This site asks a binder to cover a largely hydrophobic stretch of strands and loops while accommodating the polar backbone groups and arginines around it. The target is a glycosyltransferase 2-like domain-containing protein from a marine sediment metagenome, and the binder is a 63-residue helical minibinder. Everything said here about structure and binding comes from computational prediction, not measurement.

Target sequence: MVYGILKLIDKSNKEIGKWDPGQIGYRELQKRNPIANPATMFRMDTVRQIGGYDEEIEHGEDYYLNLAISKRNPILYAPFIVAHYRHHSGMDSIGRDYTKWDKMIREKVLSL

Starting binder, the first running best: MEYEKYIDLLINQGVLPSESARERFREKATEKVKQMKKQGASEVAIFFSIAAIMLDIWDEEQQ

Folding the sequences together gives this model.
């Protein structure tokens, strides 16, 4: 896989920030997922080789793919803006806890 | 220009351990950049194609 920098824009397409994970690998992904999915490209042959997505994962499918791929495959960093993400003030990430999904994902990838 | 810097950056990450694999990567990536520029491809498409070439060579080296 390859991933890059995400440009954050408002409703008027004005830049409000950047999301740049830097060069990371499997070791960092075991702790957190700093990779922005819109700024990522996957090779379908690699996704098939790891068995595709896991149907038991209802949240964090991108984290699962990133972590599973990085375990035995190189993940490449493109230090360039490769995608834009429009931020909406109504985005609902408040009060949701994905910690149990992250734990389950890490356990599943450790068994691969 | 910036594409050659990215080619060098990827080589220096050590993904391809053999000198012959790194030489193949540089040759294929340099030619792909020339081809995609002639076709009017976006910068993002060119950067991702450079990375895809390294991943293809890495896969071949695992065979």
């Amino acid at each position: 896989m390859v991933y890059g920098i995400l440009k954050l824009i408002d409703k008027s397409n004005k830049e409000i920030g950047k999301w740049d994970p830097g060069q990371i690998g499997y070791r960092e992904l075991q702790k957190r997922n700093p990779i922005a999915n819109p700024a990522t490209m996957f090779r379908m042959d690699t996704v098939r080789q790891i068995g595709g997505y896991d149907e038991e994962i209802e949240h964090g499918e991108d984290y699962y793919l990133n972590l599973a791929i990085s375990k035995r495959n190189p993940i490449l960093y493109a230090p360039f803006i490769v995608a834009h993400y429009r931020h909406h003030s109504g985005m609902d990430s408040i009060g949701r806890d994905y910690t149990k999904w992250d734990k389950m994902i890490r356990e599943k990838v450790l068994s691969l | 220009m910036e594409y050659e810097k990215y080619i060098d950056l990827l080589i220096n990450q050590g993904v391809l351990p053999s000198e012959s694999a790194r030489e193949r990567f540089r040759e294929k990536a340099t030619e792909k950049v020339k081809q995609m520029k002639k076709q009017g491809a976006s910068e993002v498409a060119i950067f991702f194609s450079i990375a895809a070439i390294m991943l293809d060579i890495w896969d071949e080296e695992q065979q």

## Design 1: L9→W, W58→Y

With L9→W and W58→Y, predicted binding is weaker than for the start. On helix 3, W58 rests against target N73 and P74, whereas the smaller tyrosine reaches only the proline. On helix 1, W9 meets target Q23 and Y77 where leucine made little contact. That gain may fail to repay the lost ring surface, though neither change is tested alone.

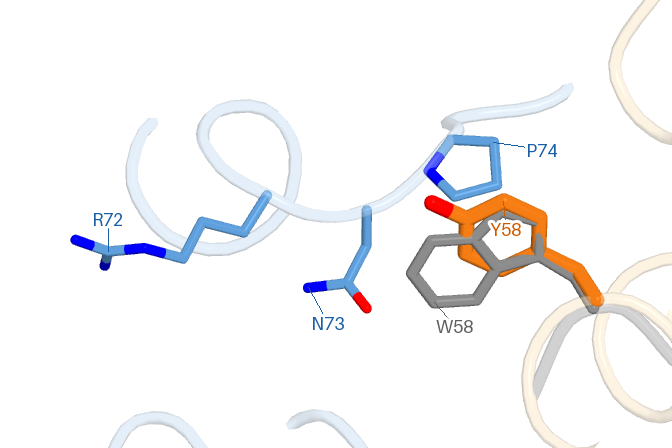
W58→Y beside target R72, N73 and P74, with the old side chain gray, the new one orange and target residues blue. Here and below, any dashes link polar atoms that lie close in one sampled model; the text goes by what most predictions agree on, which may be fewer bonds.

## Design 2: E43→D, A52→I

Together, E43→D and A52→I are predicted to boost binding. Binder position 43 has no lasting target contact either way. A52 only grazes target M41, while isoleucine lies against target R43, making it the likelier contributor. Meanwhile, binder Q13 takes over from Y6 in hydrogen bonding to the target Y77 backbone. Both changes carry forward into the new running best.

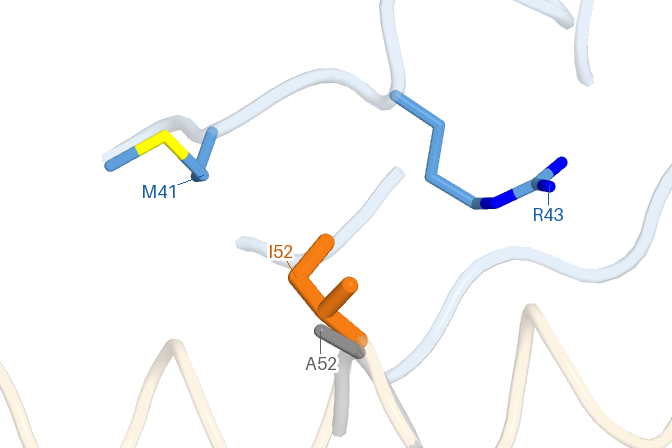
A52→I with target M41 and R43.

## Design 3: Y6→H, F48→H

Y6→H plus F48→H gives lower predicted affinity than the running best. On helix 1, Y6 covers target A78, P79 and F80, but histidine finds no stable partner. On helix 3, F48 sits among target V2, T40, M41 and V82, of which histidine keeps V2 and M41. Smaller, more polar rings probably cover these greasy patches less well.

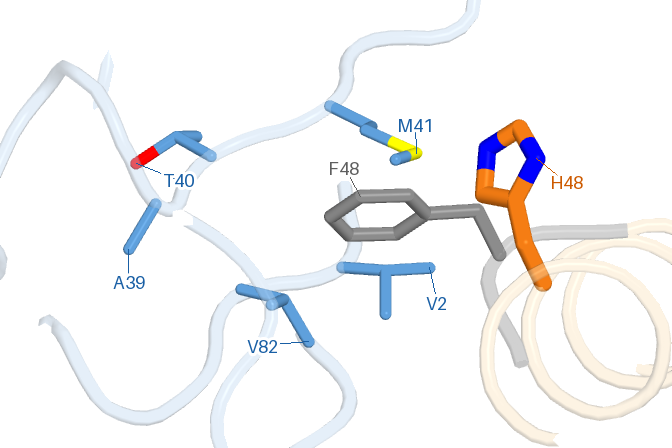
F48→H among target V2, T40, M41 and V82.

## Design 4: Y6→F, L55→E

Combining Y6→F with L55→E is predicted to be deleterious. F6 retains the tyrosine's packing, which points suspicion at helix 3. There, glutamate gains a hydrogen bond to the target M1 backbone but gives up leucine's contacts with target P74 and L76. It forms no salt bridge with target R43 despite touching it, so its charge may be poorly compensated.

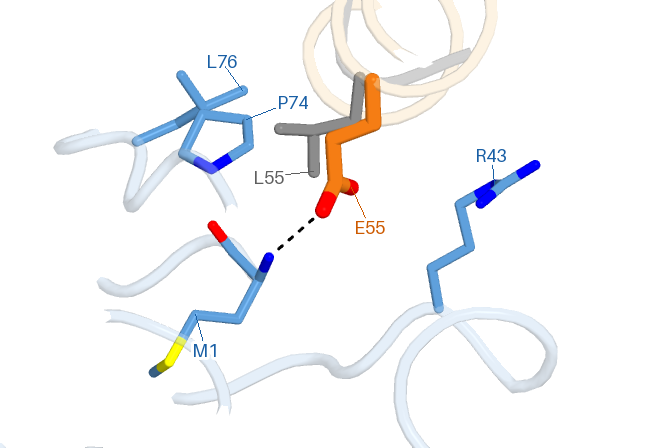
L55→E with target M1, R43, P74 and L76.

## Design 5: V15→Y, A51→I, L55→Y

V15→Y, A51→I and L55→Y are jointly predicted to diminish binding. Y15, in a binder loop, adds a hydrogen bond to the backbone of target I75, and Y55 does likewise with target M1 and P74. I51 touches target V2, as alanine did. However, the binder shifts, separating Y6 from target F80 and Q13 from target Y77. The combined bulk may prevent the original fit.

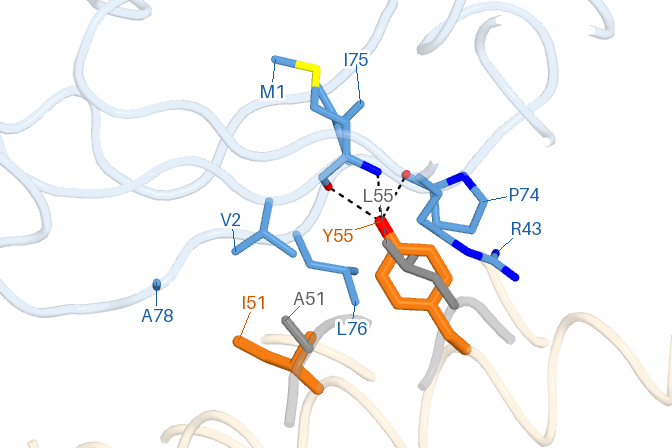
L55→Y and A51→I near target M1, V2, R43, P74 and L76.

## Design 6: L9→F, V44→A, F48→P

Predicted affinity is lower with L9→F, V44→A and F48→P. Position 9 stays marginal, alanine largely loses valine's contact with target V82, and proline cannot reach target V2 or T40 as F48 did. Proline also lacks the backbone NH that a helix uses for hydrogen bonding, so it may unsettle helix 3.

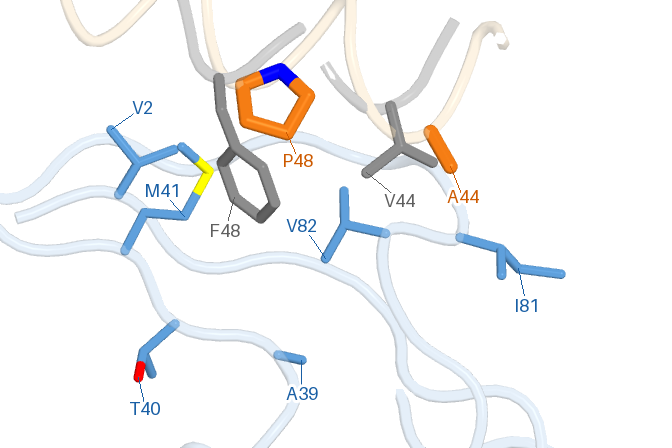
F48→P and V44→A with target V2, T40, M41 and V82.

## Design 7: V15→I, F48→E

V15→I with F48→E makes predicted binding much weaker. Isoleucine preserves the loop's contacts with target P74 and L76, but of F48's partners glutamate keeps only target M41. The likely cost is twofold: aromatic packing disappears, and a carboxylate that prefers water faces a hydrophobic surface.

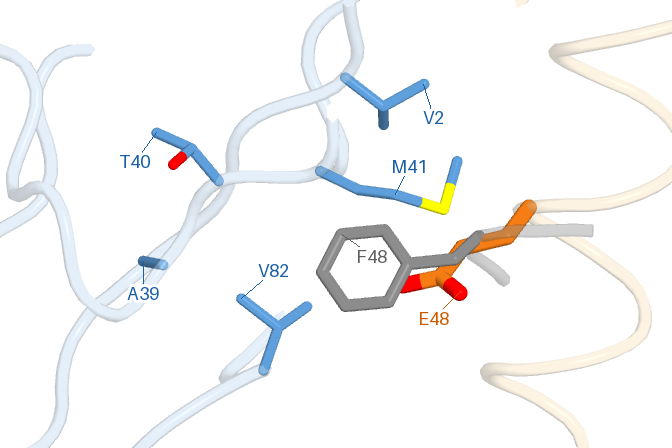
F48→E facing target V2, T40, M41 and V82.

## Design 8: L10→Q, I52→V, D59→S

The set L10→Q, I52→V and D59→S is predicted to be strongly deleterious. Q10 scarcely reaches target L76, which leucine covered. The shorter V52 mostly withdraws from target R43, and S59 loses aspartate's salt bridge to that arginine. Contacts thin out on both helices, so no single change can take the blame.

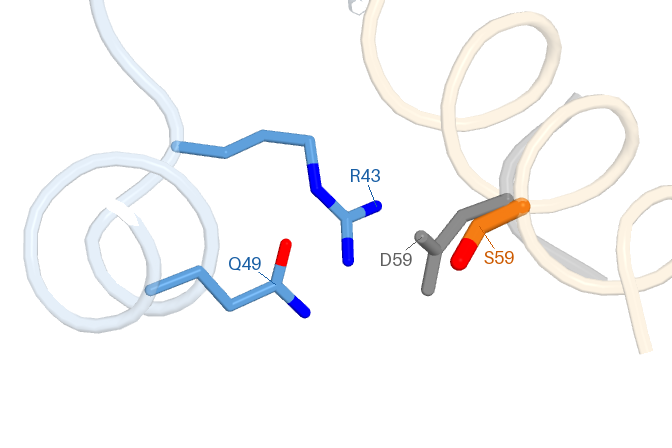
D59→S near target R43 and Q49.

## Design 9: Q13→Y, A51→M

After Q13→Y and A51→M, predicted affinity is far lower. Y13 keeps the hydrogen bond to the target Y77 backbone but no longer packs against that residue. M51 extends beyond target V2 to L76 and A78, while binder L10 and V15 both lose target L76. Methionine may be crowding its neighbors off a surface they already cover.

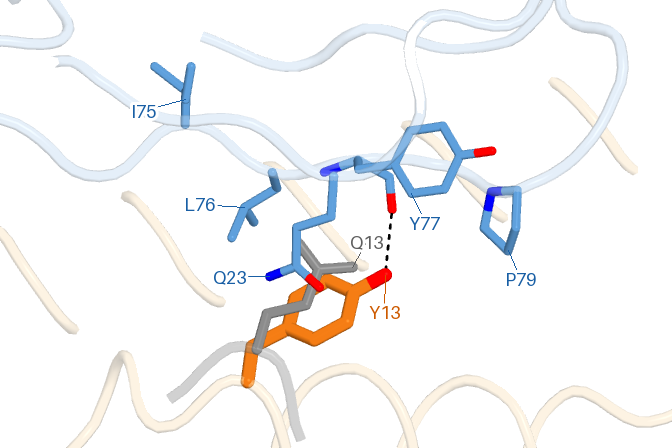
Q13→Y with target Q23, L76 and Y77.

## Design 10: L10→W, F47→Q

L10→W and F47→Q together weaken predicted binding. Tryptophan spreads from target L76 onto V2, Y77 and A78, and Q47 still touches target F80, but binder Y6 loses that same ring. The contacts give no clear explanation, though glutamine may be a poor substitute for an aromatic partner.

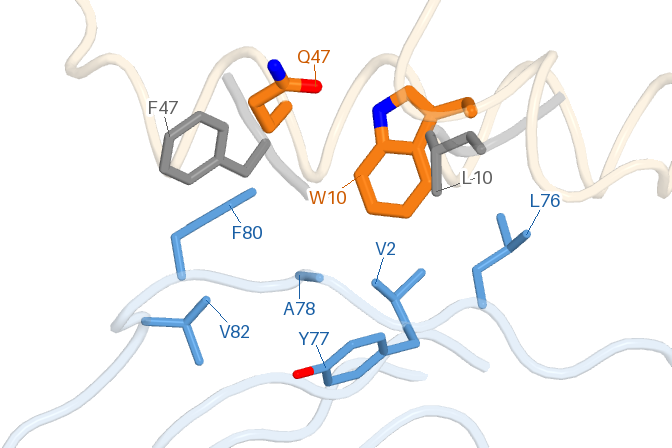
L10→W and F47→Q with target V2, L76, Y77, A78 and F80.

## Design 11: Y6→H, F47→Y, A51→M

Y6→H, F47→Y and A51→M are predicted to diminish binding sharply. Y47 keeps the contact with target F80. The other changes repeat earlier patterns: H6 disengages from the target, and M51 reaches target L76 as binder L10 loses it. The repetition supports, without proving, a preference for a larger ring at 6 and a small residue at 51.

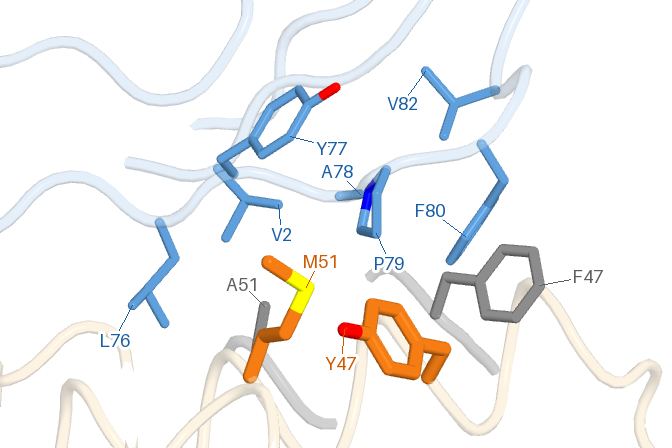
A51→M and F47→Y with target V2, L76, A78 and F80.

## Design 12: L55→H, D59→E

Predicted binding is weaker with L55→H and D59→E. E59 preserves the salt bridge to target R43 and adds a hydrogen bond to target Q49. H55 hydrogen bonds to target R43 and touches target T46 and N73, but leaves target M1 and L76. Again, new polar contacts seem not to replace leucine's hydrophobic fit.

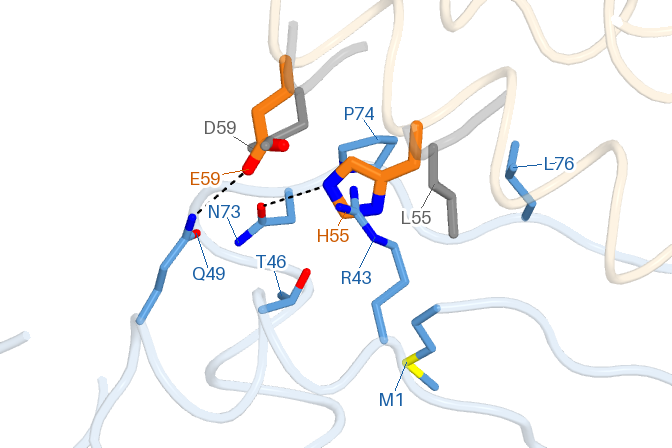
L55→H and D59→E with target M1, R43, Q49 and L76.

## Design 13: Y6→F, D56→N, D59→Y

The combination Y6→F, D56→N and D59→Y is predicted to be roughly neutral, and is not kept. F6 packs as tyrosine did. Both salt bridges to target R43 disappear, but N56 hydrogen bonds to the arginine, while Y59 lies against it and hydrogen bonds to target Q49. This edge apparently accepts neutral partners.

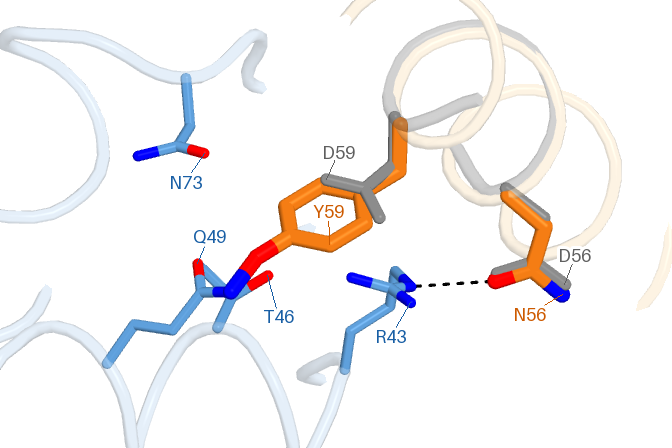
D59→Y and D56→N near target R43 and Q49.

## Design 14: F48→H, L55→I, D56→S

F48→H, L55→I and D56→S give much lower predicted affinity. Histidine again loses target T40 and V82, isoleucine loses target M1 and P74, and serine only brushes target R43 where aspartate formed a salt bridge. The losses probably add up along helix 3. Isoleucine is as large as leucine, which suggests that shape also matters at 55.

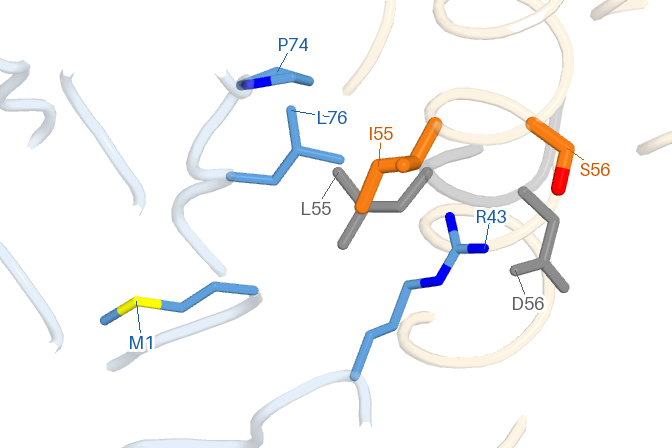
L55→I and D56→S with target M1, R43, P74 and L76.

## Design 15: Q13→L, L55→M, W58→Q

With Q13→L, L55→M and W58→Q, predicted binding is far weaker. The binder cannot be placed reliably, so its new contacts are unknown. The replaced residues had engaged target Q23 and Y77 from helix 1 and the region around target P74 from helix 3. Disturbing both areas at once may remove too much support.

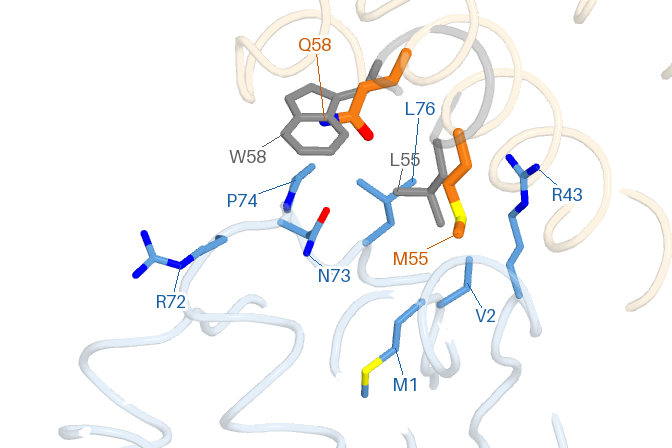
L55→M and W58→Q with target M1, R43, N73, P74 and L76.

## Design 16: L9→M, E19→K, D59→A

L9→M, E19→K and D59→A are together predicted to be beneficial, and all are kept. M9 settles onto target P79, which leucine only skimmed. Position 19, on helix 2, has no lasting target contact before or after, and A59 gives up the salt bridge to target R43. Binder Y6 reclaims the target Y77 backbone hydrogen bond from Q13, which now bonds to target Q23. Better seating of helix 1 could explain the gain, as could alanine's preference for helices, but neither is isolated.

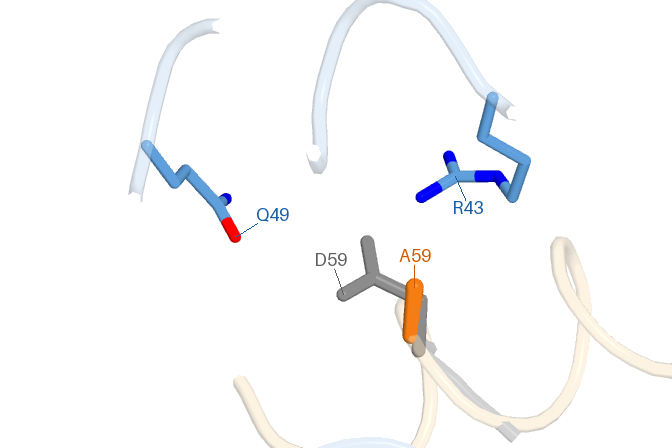
D59→A near target R43 and Q49.

## What the target wants

Design 16 is the best overall. It carries L9→M, E19→K, E43→D, A52→I and D59→A, with stronger predicted binding than the start and a confidently modelled interface.

Its sequence: MEYEKYIDMLINQGVLPSKSARERFREKATEKVKQMKKQGASDVAIFFSIAIIMLDIWAEEQQ

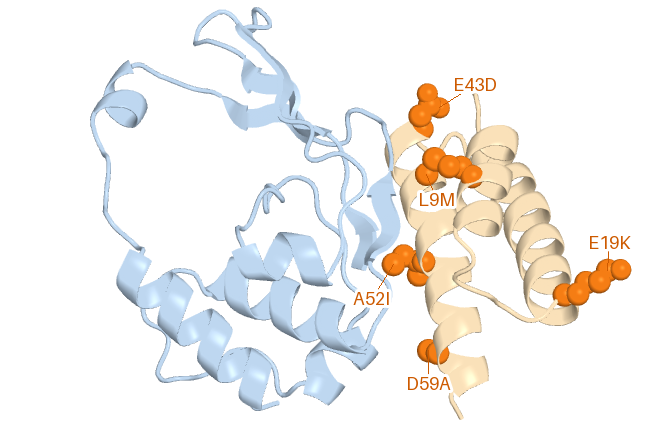
The whole final complex, with the target pale blue, the binder pale orange and side chains that differ from the start as orange spheres.

The predictions favor a closely fitted hydrophobic face, although every design changes several residues, so individual preferences are inferred. On helix 3, that means phenylalanine at 48 over target V2, M41 and V82, and leucine at 55 against target M1, R43, P74 and L76. Support comes from V44 on target V82, F47 on target F80, I52 now on target M41, and W58 on target N73 and P74. On helix 1, the favored residues are tyrosine or phenylalanine at 6 and methionine at 9 around target P79, leucine at 10 on target L76, and a hydrogen-bonding glutamine at 13. Binder D56 pairs with target R43, while a second acid at 59 appears dispensable.

The predictions disfavor histidine at 6, polar residues or proline at 48, bulk at 51, and every tested replacement for leucine at 55. Extra hydrogen bonds do not appear to pay when they cost the hydrophobic fit.